# Single-residue swaps in a minibinder against a Pectinidae scavenger receptor

The target was the scavenger receptor class F member 2-like protein of Pectinidae, or possibly one domain of it.

Target sequence: NLSLNKSTAQSSNYSVNETSPFVHTSGNAVDGKTSQQLDQKSCVHQAEGQTQVWWRVDLQNKVVIENVDIYYREERSWTGWKGRFAGYEVYLSNTTVRHREDRCFIDESQSVDEIQSYVNHRECNGTAQYVTIYNHRESSKRQSWYSDDALLELCEVKVYGCEVGKYGSGNCDQTCSYCRGGLCNPSSGRCLDCQDGYYGSQCMSRCPVKCGSNVCEKDNGD

Starting minibinder sequence: MKITDEELIALADQNADELVGLPLATIKRKLRKRYADSGLDEQFIVDVYYDAIQKARKRAAARAQ

All structures and effects described here were computed, and none was measured by experiment.

## Val48Ala

The first trial shortened the binder's Val48, which rested against the target's Trp78 from helix 3. Predicted affinity fell, and the starting design remained the baseline. The variant could not be placed on the target with confidence, so its contacts are unknown, but alanine may be too small to cover the indole ring.

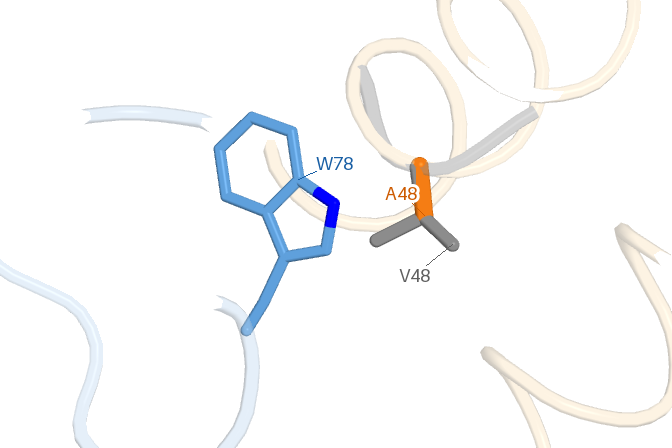
Val48Ala beside the target's Trp78, with the old side chain in gray, the new one in orange and the target in blue. These views use one predicted model apiece and draw its polar contacts as dashes; a bond that most other predictions lack is treated as absent in the text.

## Phe44Lys

Phe44, in binder helix 3, lay against the target's Glu75 and Trp78. Its replacement by lysine was predicted to be neutral and was not kept. Lys44 formed a salt bridge with Glu75 but left Trp78, so the charge pair may have offset the lost aromatic contact. In binder helix 1, Glu6 took over from Asp5 in hydrogen bonding to the target's Ser77.

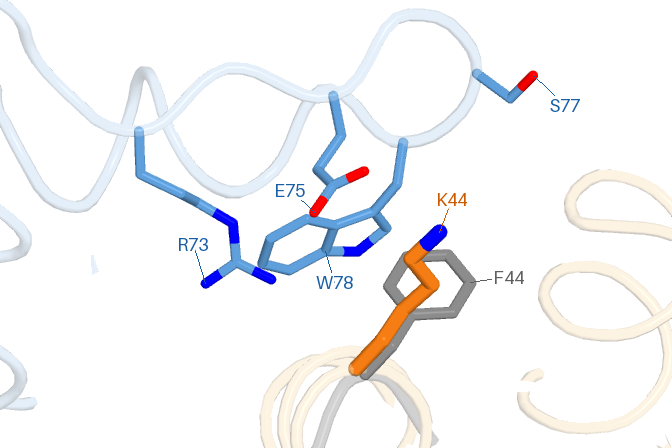
Phe44Lys with target residues Arg73, Glu75, Ser77 and Trp78.

## Ile9Leu

In binder helix 1, Ile9 touched the target's Ser77 and Trp78. With leucine there, predicted affinity was essentially unchanged, and the baseline stood. Leu9 reached only Trp78, suggesting that either aliphatic shape can serve while the tryptophan stays covered.

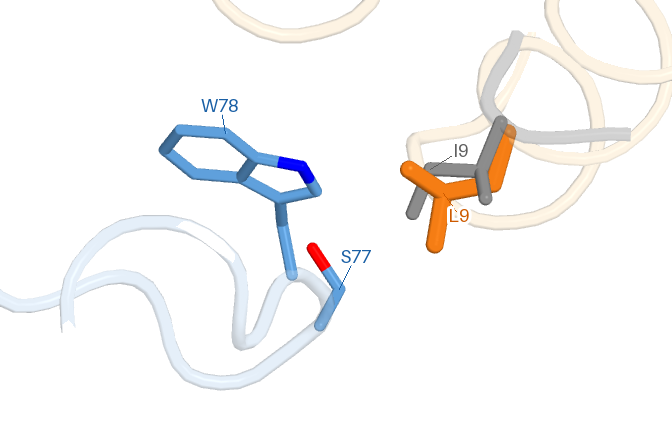
Ile9Leu with the target's Ser77 and Trp78.

## Gln43Asp

This trial placed aspartate at binder position 43 in helix 3, where glutamine had contacted the target's Tyr14 and Leu38 and hydrogen bonded to its His24 and His45. The modelled interaction got stronger, and the variant became the baseline.

Asp43 retained Tyr14 and the bond to His24, and added a salt bridge to the target's Lys41. The binder's Asp41 also paired with that lysine, while its Val46 and Asp47 settled against the target's Tyr14 and His45, respectively. The new charge pairs and closer seating of the helix probably outweighed the contacts given up.

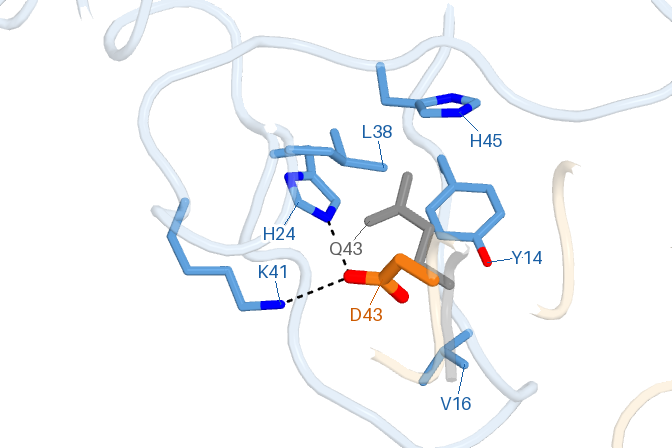
Gln43Asp with target residues Tyr14, His24, Leu38, Lys41 and His45.

## Leu22Glu

Leu22, in a binder loop, had no persistent contact with the target. Swapping it for glutamate left predicted binding much as it was, and leucine was retained. Glu22 found no steady partner either, as expected of a position outside the interface.

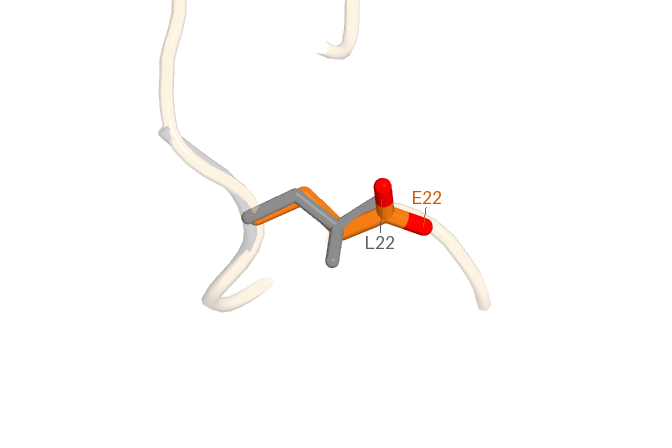
Leu22Glu, with no target residue near enough to be drawn.

## Asp43Tyr

The binder's Asp43, which engaged the target's Tyr14, His24 and Lys41, was next exchanged for tyrosine. This variant was a better predicted binder and was carried forward.

Tyr43 gave up the salt bridge but spread across the target's Tyr14, Val16, Val23 and His24, with a backbone hydrogen bond to Tyr14. The binder's Val46 gained contact with the target's Val16, and its Arg32 bonded to that residue's backbone. Filling this largely nonpolar patch with a ring was apparently worth more than pairing with the lysine beside it.

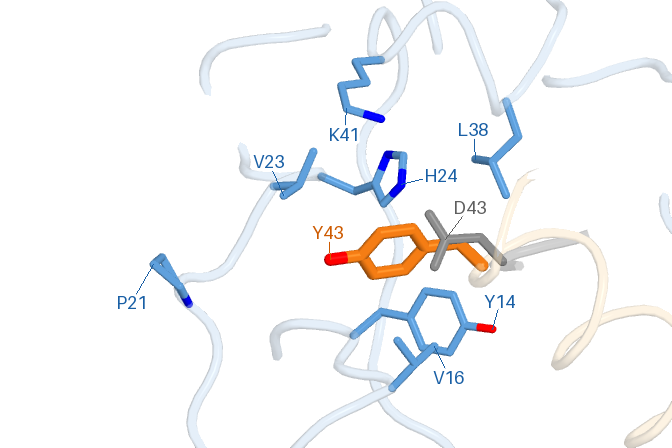
Asp43Tyr with target residues Tyr14, Val16, Val23, His24 and Lys41.

## Asp47Ser

Asp47, in binder helix 3, formed salt bridges with the target's Arg73 and Arg84 and hydrogen bonds with Tyr14 and His45, although it also lay near the like-charged Glu153. Serine in its place was predicted to be strongly deleterious and was discarded.

Ser47 hydrogen bonded to Arg73, touched Trp78 and made a backbone hydrogen bond with Arg84, but the salt bridges were gone. Balancing the arginines' charge seems to matter much more than relieving any repulsion from Glu153.

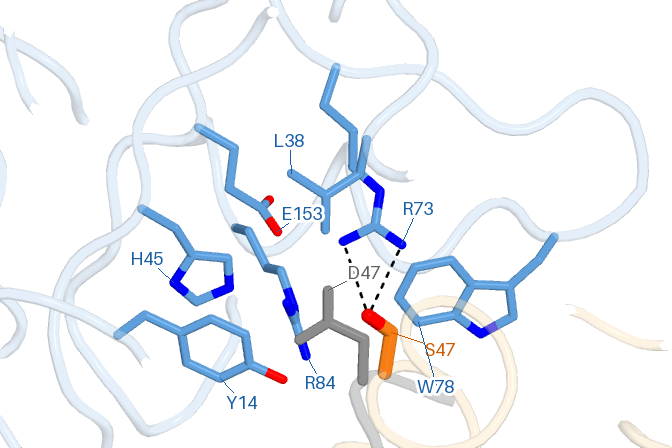
Asp47Ser with target residues Tyr14, His45, Arg73, Trp78, Arg84 and Glu153.

## Lys58Arg

Toward the end of binder helix 3, Lys58 paired with the target's Asp148. The swap to arginine was predicted to be neutral, so the baseline kept lysine. Arg58 made the same salt bridge, implying that either cation suits the site.

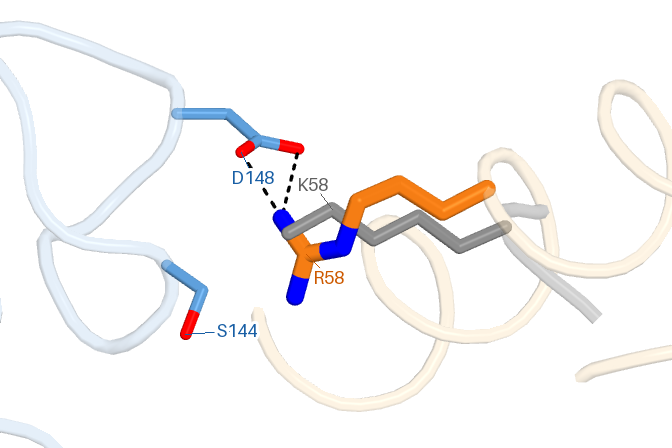
Lys58Arg with the target's Ser144 and Asp148.

## Phe44Tyr

This trial added a hydroxyl to the binder's Phe44, the ring against the target's Glu75 and Trp78. Predicted affinity rose, and Tyr44 entered the baseline.

The new ring kept both partners, and the binder's Asp47 drew closer to the target's Arg73. Glu6 again replaced Asp5 at the target's Ser77, but that had also happened with the neutral Phe44Lys. Tyrosine may suit a site that is part aromatic and part charged, although the contacts showed no hydrogen bond from its hydroxyl and do not fully explain the gain.

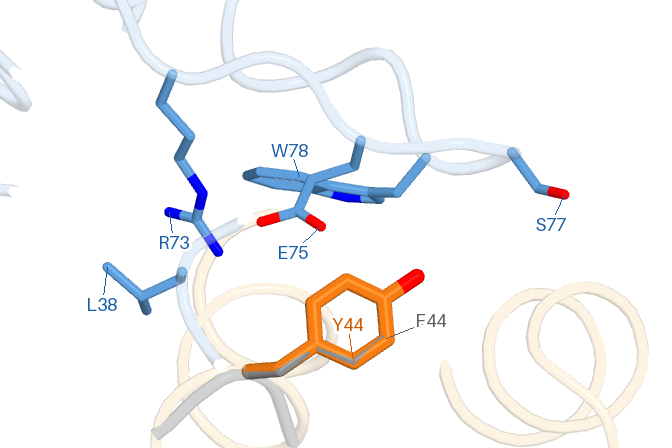
Phe44Tyr with target residues Arg73, Glu75, Ser77 and Trp78.

## Leu24Arg

Leu24, in binder helix 2, leaned on the target's Glu48. Arginine at this position was predicted to weaken binding greatly and was not adopted.

Arg24 still touched Glu48 and even formed a salt bridge with the target's Asp149. However, the binder's Lys28, Arg32 and Tyr43 lost their backbone hydrogen bonds with the target loop from Tyr14 to Val16. Accommodating the longer side chain probably disturbed the fit along that loop.

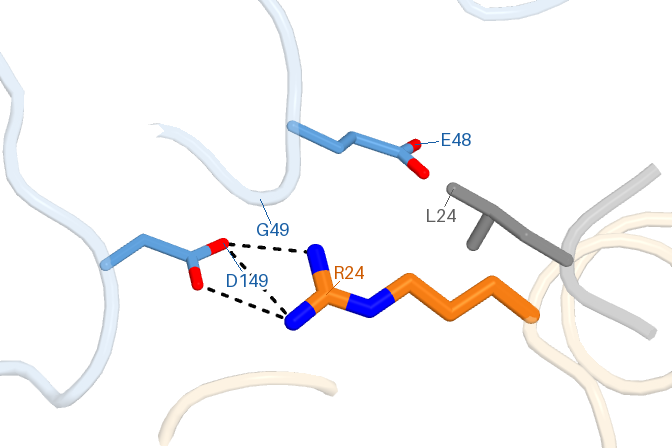
Leu24Arg with the target's Glu48, Gly49 and Asp149.

## Tyr43Glu

Glutamate was then tried in place of the binder's Tyr43, which covered the target's Tyr14, Val16, Val23 and His24. The result was a poorer predicted binder, and tyrosine stayed. Glu43 touched Tyr14 and Val16 and paired with the target's Lys41, but no longer reached Val23 or His24. As with aspartate, a salt bridge appeared to be worth less than the ring's broad coverage.

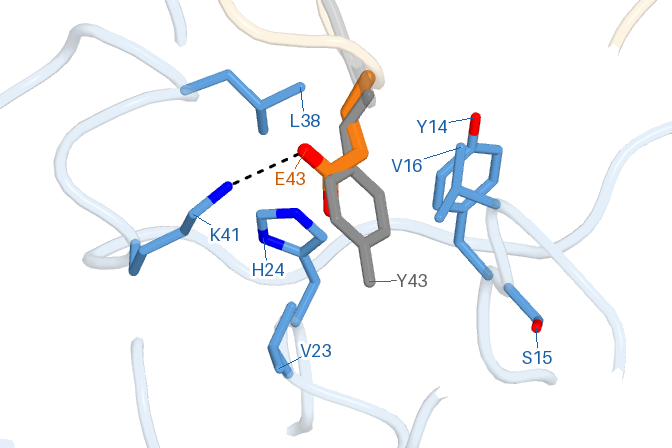
Tyr43Glu with target residues Tyr14, Val16, Val23, His24 and Lys41.

## Asp47Gln

The binder's Asp47, paired with the target's Arg73 and Arg84, was replaced by the longer, uncharged glutamine. Predicted affinity fell sharply, leaving the baseline unchanged.

Gln47 hydrogen bonded to the target's Tyr14 and Arg84 and touched Leu38 and His45, yet could form no salt bridge. Together with the serine result, this suggests that hydrogen bonding alone cannot replace the negative charge.

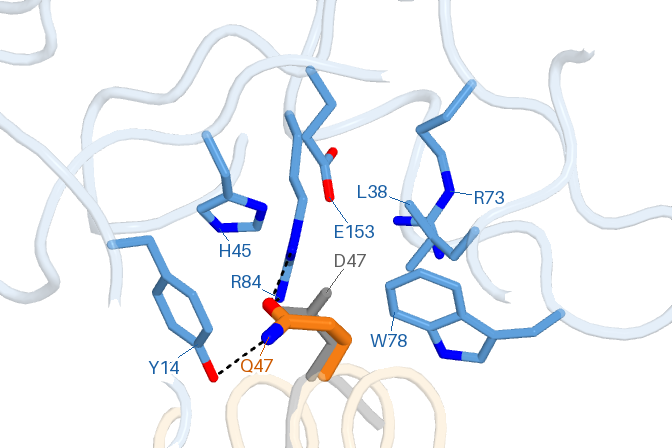
Asp47Gln with target residues Tyr14, Leu38, His45, Arg73, Arg84 and Glu153.

## Tyr50Leu

From binder helix 3, Tyr50 contacted the target's Glu48 and hydrogen bonded to its Asp149. When leucine took its place, the modelled interaction got much weaker, and the swap was dropped.

Leu50 kept only the Glu48 contact, and the neighbouring binder residue Asp51 lost its salt bridge to the target's Arg84. Tyrosine's reach and hydroxyl were probably what allowed this position to span the acidic residues.

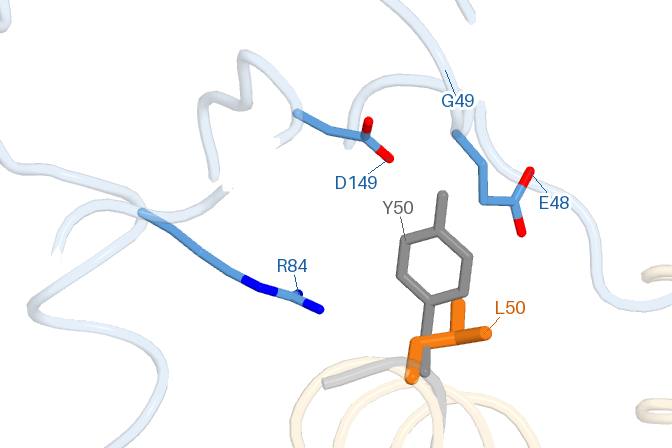
Tyr50Leu with target residues Glu48, Gly49, Arg84 and Asp149.

## Gln54Tyr

Gln54, further along binder helix 3, only grazed the target's Asp148 and Asp149. A tyrosine here was predicted to be deleterious and was not retained. The ring lay against Asp148, while the binder's Lys58 lost its salt bridge to that residue. The added bulk may have displaced a more useful charge pair.

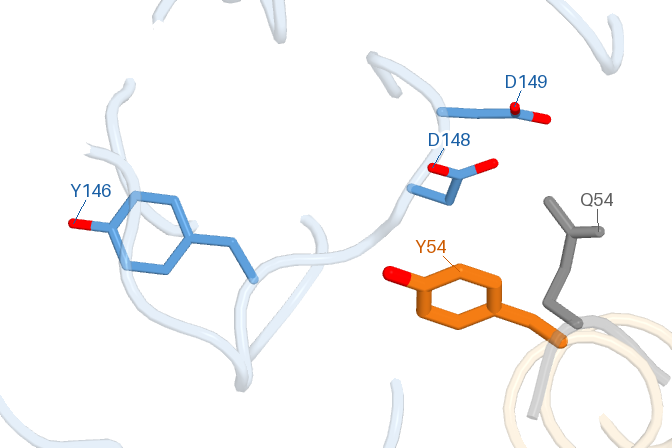
Gln54Tyr with the target's Tyr146, Asp148 and Asp149.

## Asp41His

In the loop preceding binder helix 3, Asp41 touched the target's Asp39 and paired with its Lys41. Histidine made the design a far poorer predicted binder, so aspartate remained.

His41 preserved the Asp39 contact but not the salt bridge. The binder's Arg32, Tyr43 and Val46 also lost interactions with the target's Tyr14 or Val16, which suggests that the charge pair helped to seat the start of the helix.

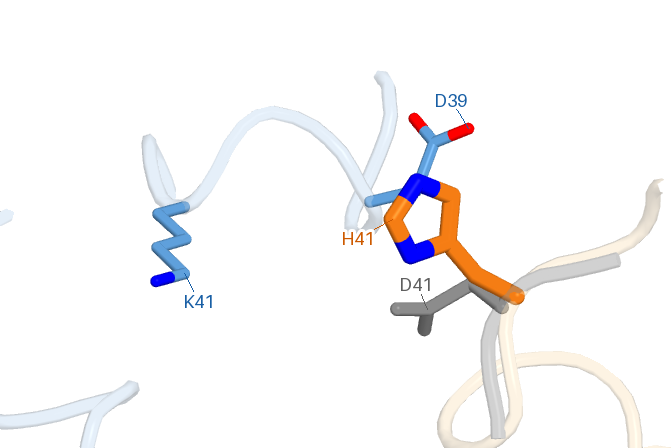
Asp41His with the target's Asp39 and Lys41.

## Asp51Pro

This trial introduced proline at binder position 51, midway along helix 3, where aspartate met the target's Trp78 and formed a salt bridge with Arg84. Predicted affinity fell steeply, and the variant was set aside.

The binder shifted on the target, and Pro51 hardly reached Arg84. The binder's Tyr44 came away from Trp78, while its Glu6 and Asp47 lost hydrogen bonds to the target's Ser77 and Tyr14, respectively. Proline both removes the charge and tends to distort a helix, and this swap could not separate the two effects.

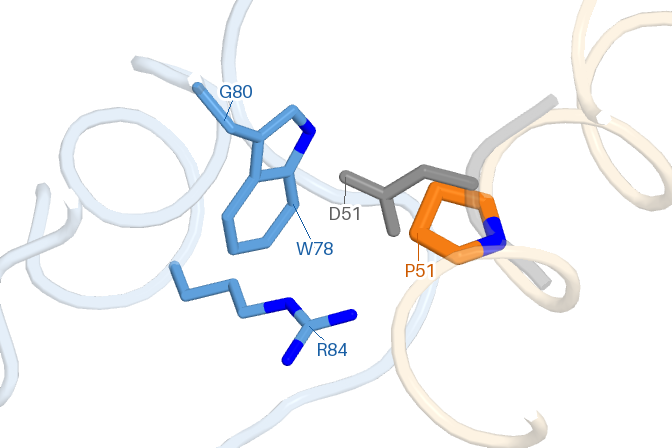
Asp51Pro with the target's Trp78, Gly80 and Arg84.

## Leu24Trp

The binder's Leu24, beside the target's Glu48, was enlarged to tryptophan. The swap was predicted to weaken binding, and the baseline was kept.

Trp24 still touched only Glu48, while the binder's Asp47 and Tyr50 gained backbone hydrogen bonds with the target's Arg84 and Gly49, respectively. These contacts do not explain the decline, although the arginine result also hinted at limited room for a larger side chain.

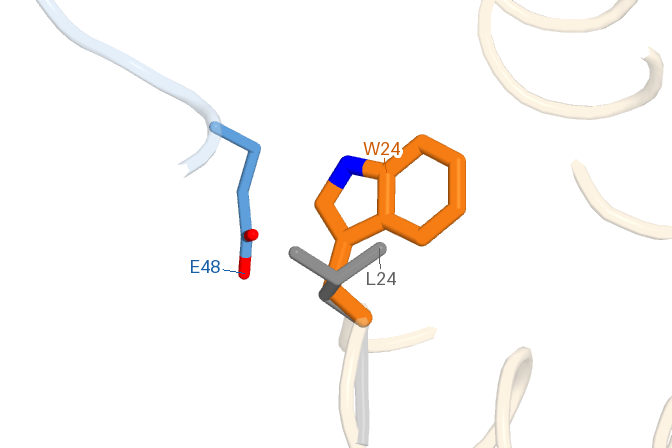
Leu24Trp beside the target's Glu48.

## Glu42Val

At the start of binder helix 3, Glu42 rested against the target's Val16. Valine made no appreciable difference to predicted affinity and was not carried forward. It touched the same residue, so this contact seems to depend little on charge.

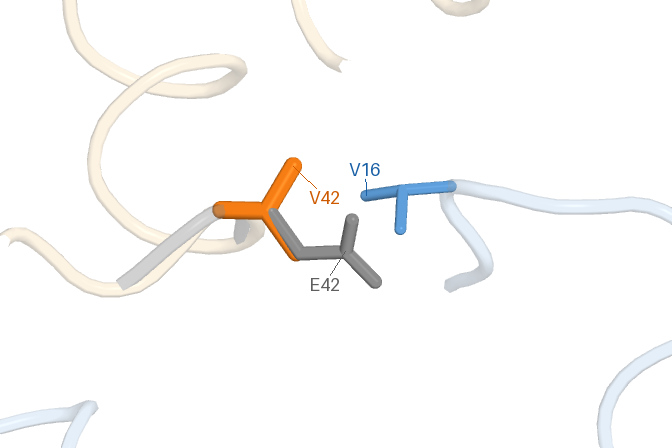
Glu42Val beside the target's Val16.

## The final design and what the target favors

The best design was the baseline established by Phe44Tyr. It differed from the start by Gln43Tyr + Phe44Tyr, with position 43 reached by way of aspartate. It was a far better predicted binder than the starting design, and its interface was modelled with confidence.

Final sequence: MKITDEELIALADQNADELVGLPLATIKRKLRKRYADSGLDEYYIVDVYYDAIQKARKRAAARAQ

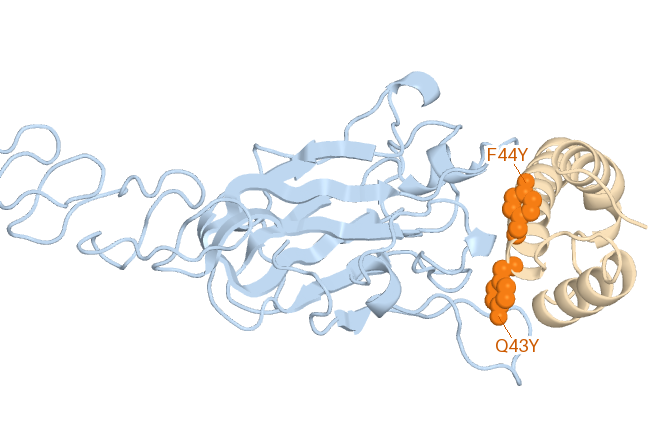
The whole final complex, with the target in pale blue, the binder in pale orange and the side chains that differ from the start as orange spheres.

The predictions favored an interface carried mainly by binder helix 3, combining tyrosines with well-placed acids. Tyrosine was preferred at position 43 over the target's Tyr14, Val16, Val23 and His24, at 44 against Glu75 and Trp78, and at 50 reaching Asp149. Aspartate was favored at binder position 47 for the target's Arg73 and Arg84, at 41 for its Lys41 and, less certainly because only proline was compared, at 51 for Arg84. The binder's Val48 and an aliphatic residue at position 9 covered the target's Trp78, and either lysine or arginine at 58 paired with its Asp148. Binder positions 22 and 42 tolerated the swaps tried.

The predictions argued against removing the charge at binder position 41 or 47, shrinking 48 or 50, enlarging 24 or 54, and placing proline within helix 3. A new salt bridge did not in itself raise predicted affinity, particularly when it cost aromatic coverage or hydrogen bonds with the target loop from Tyr14 to Val16.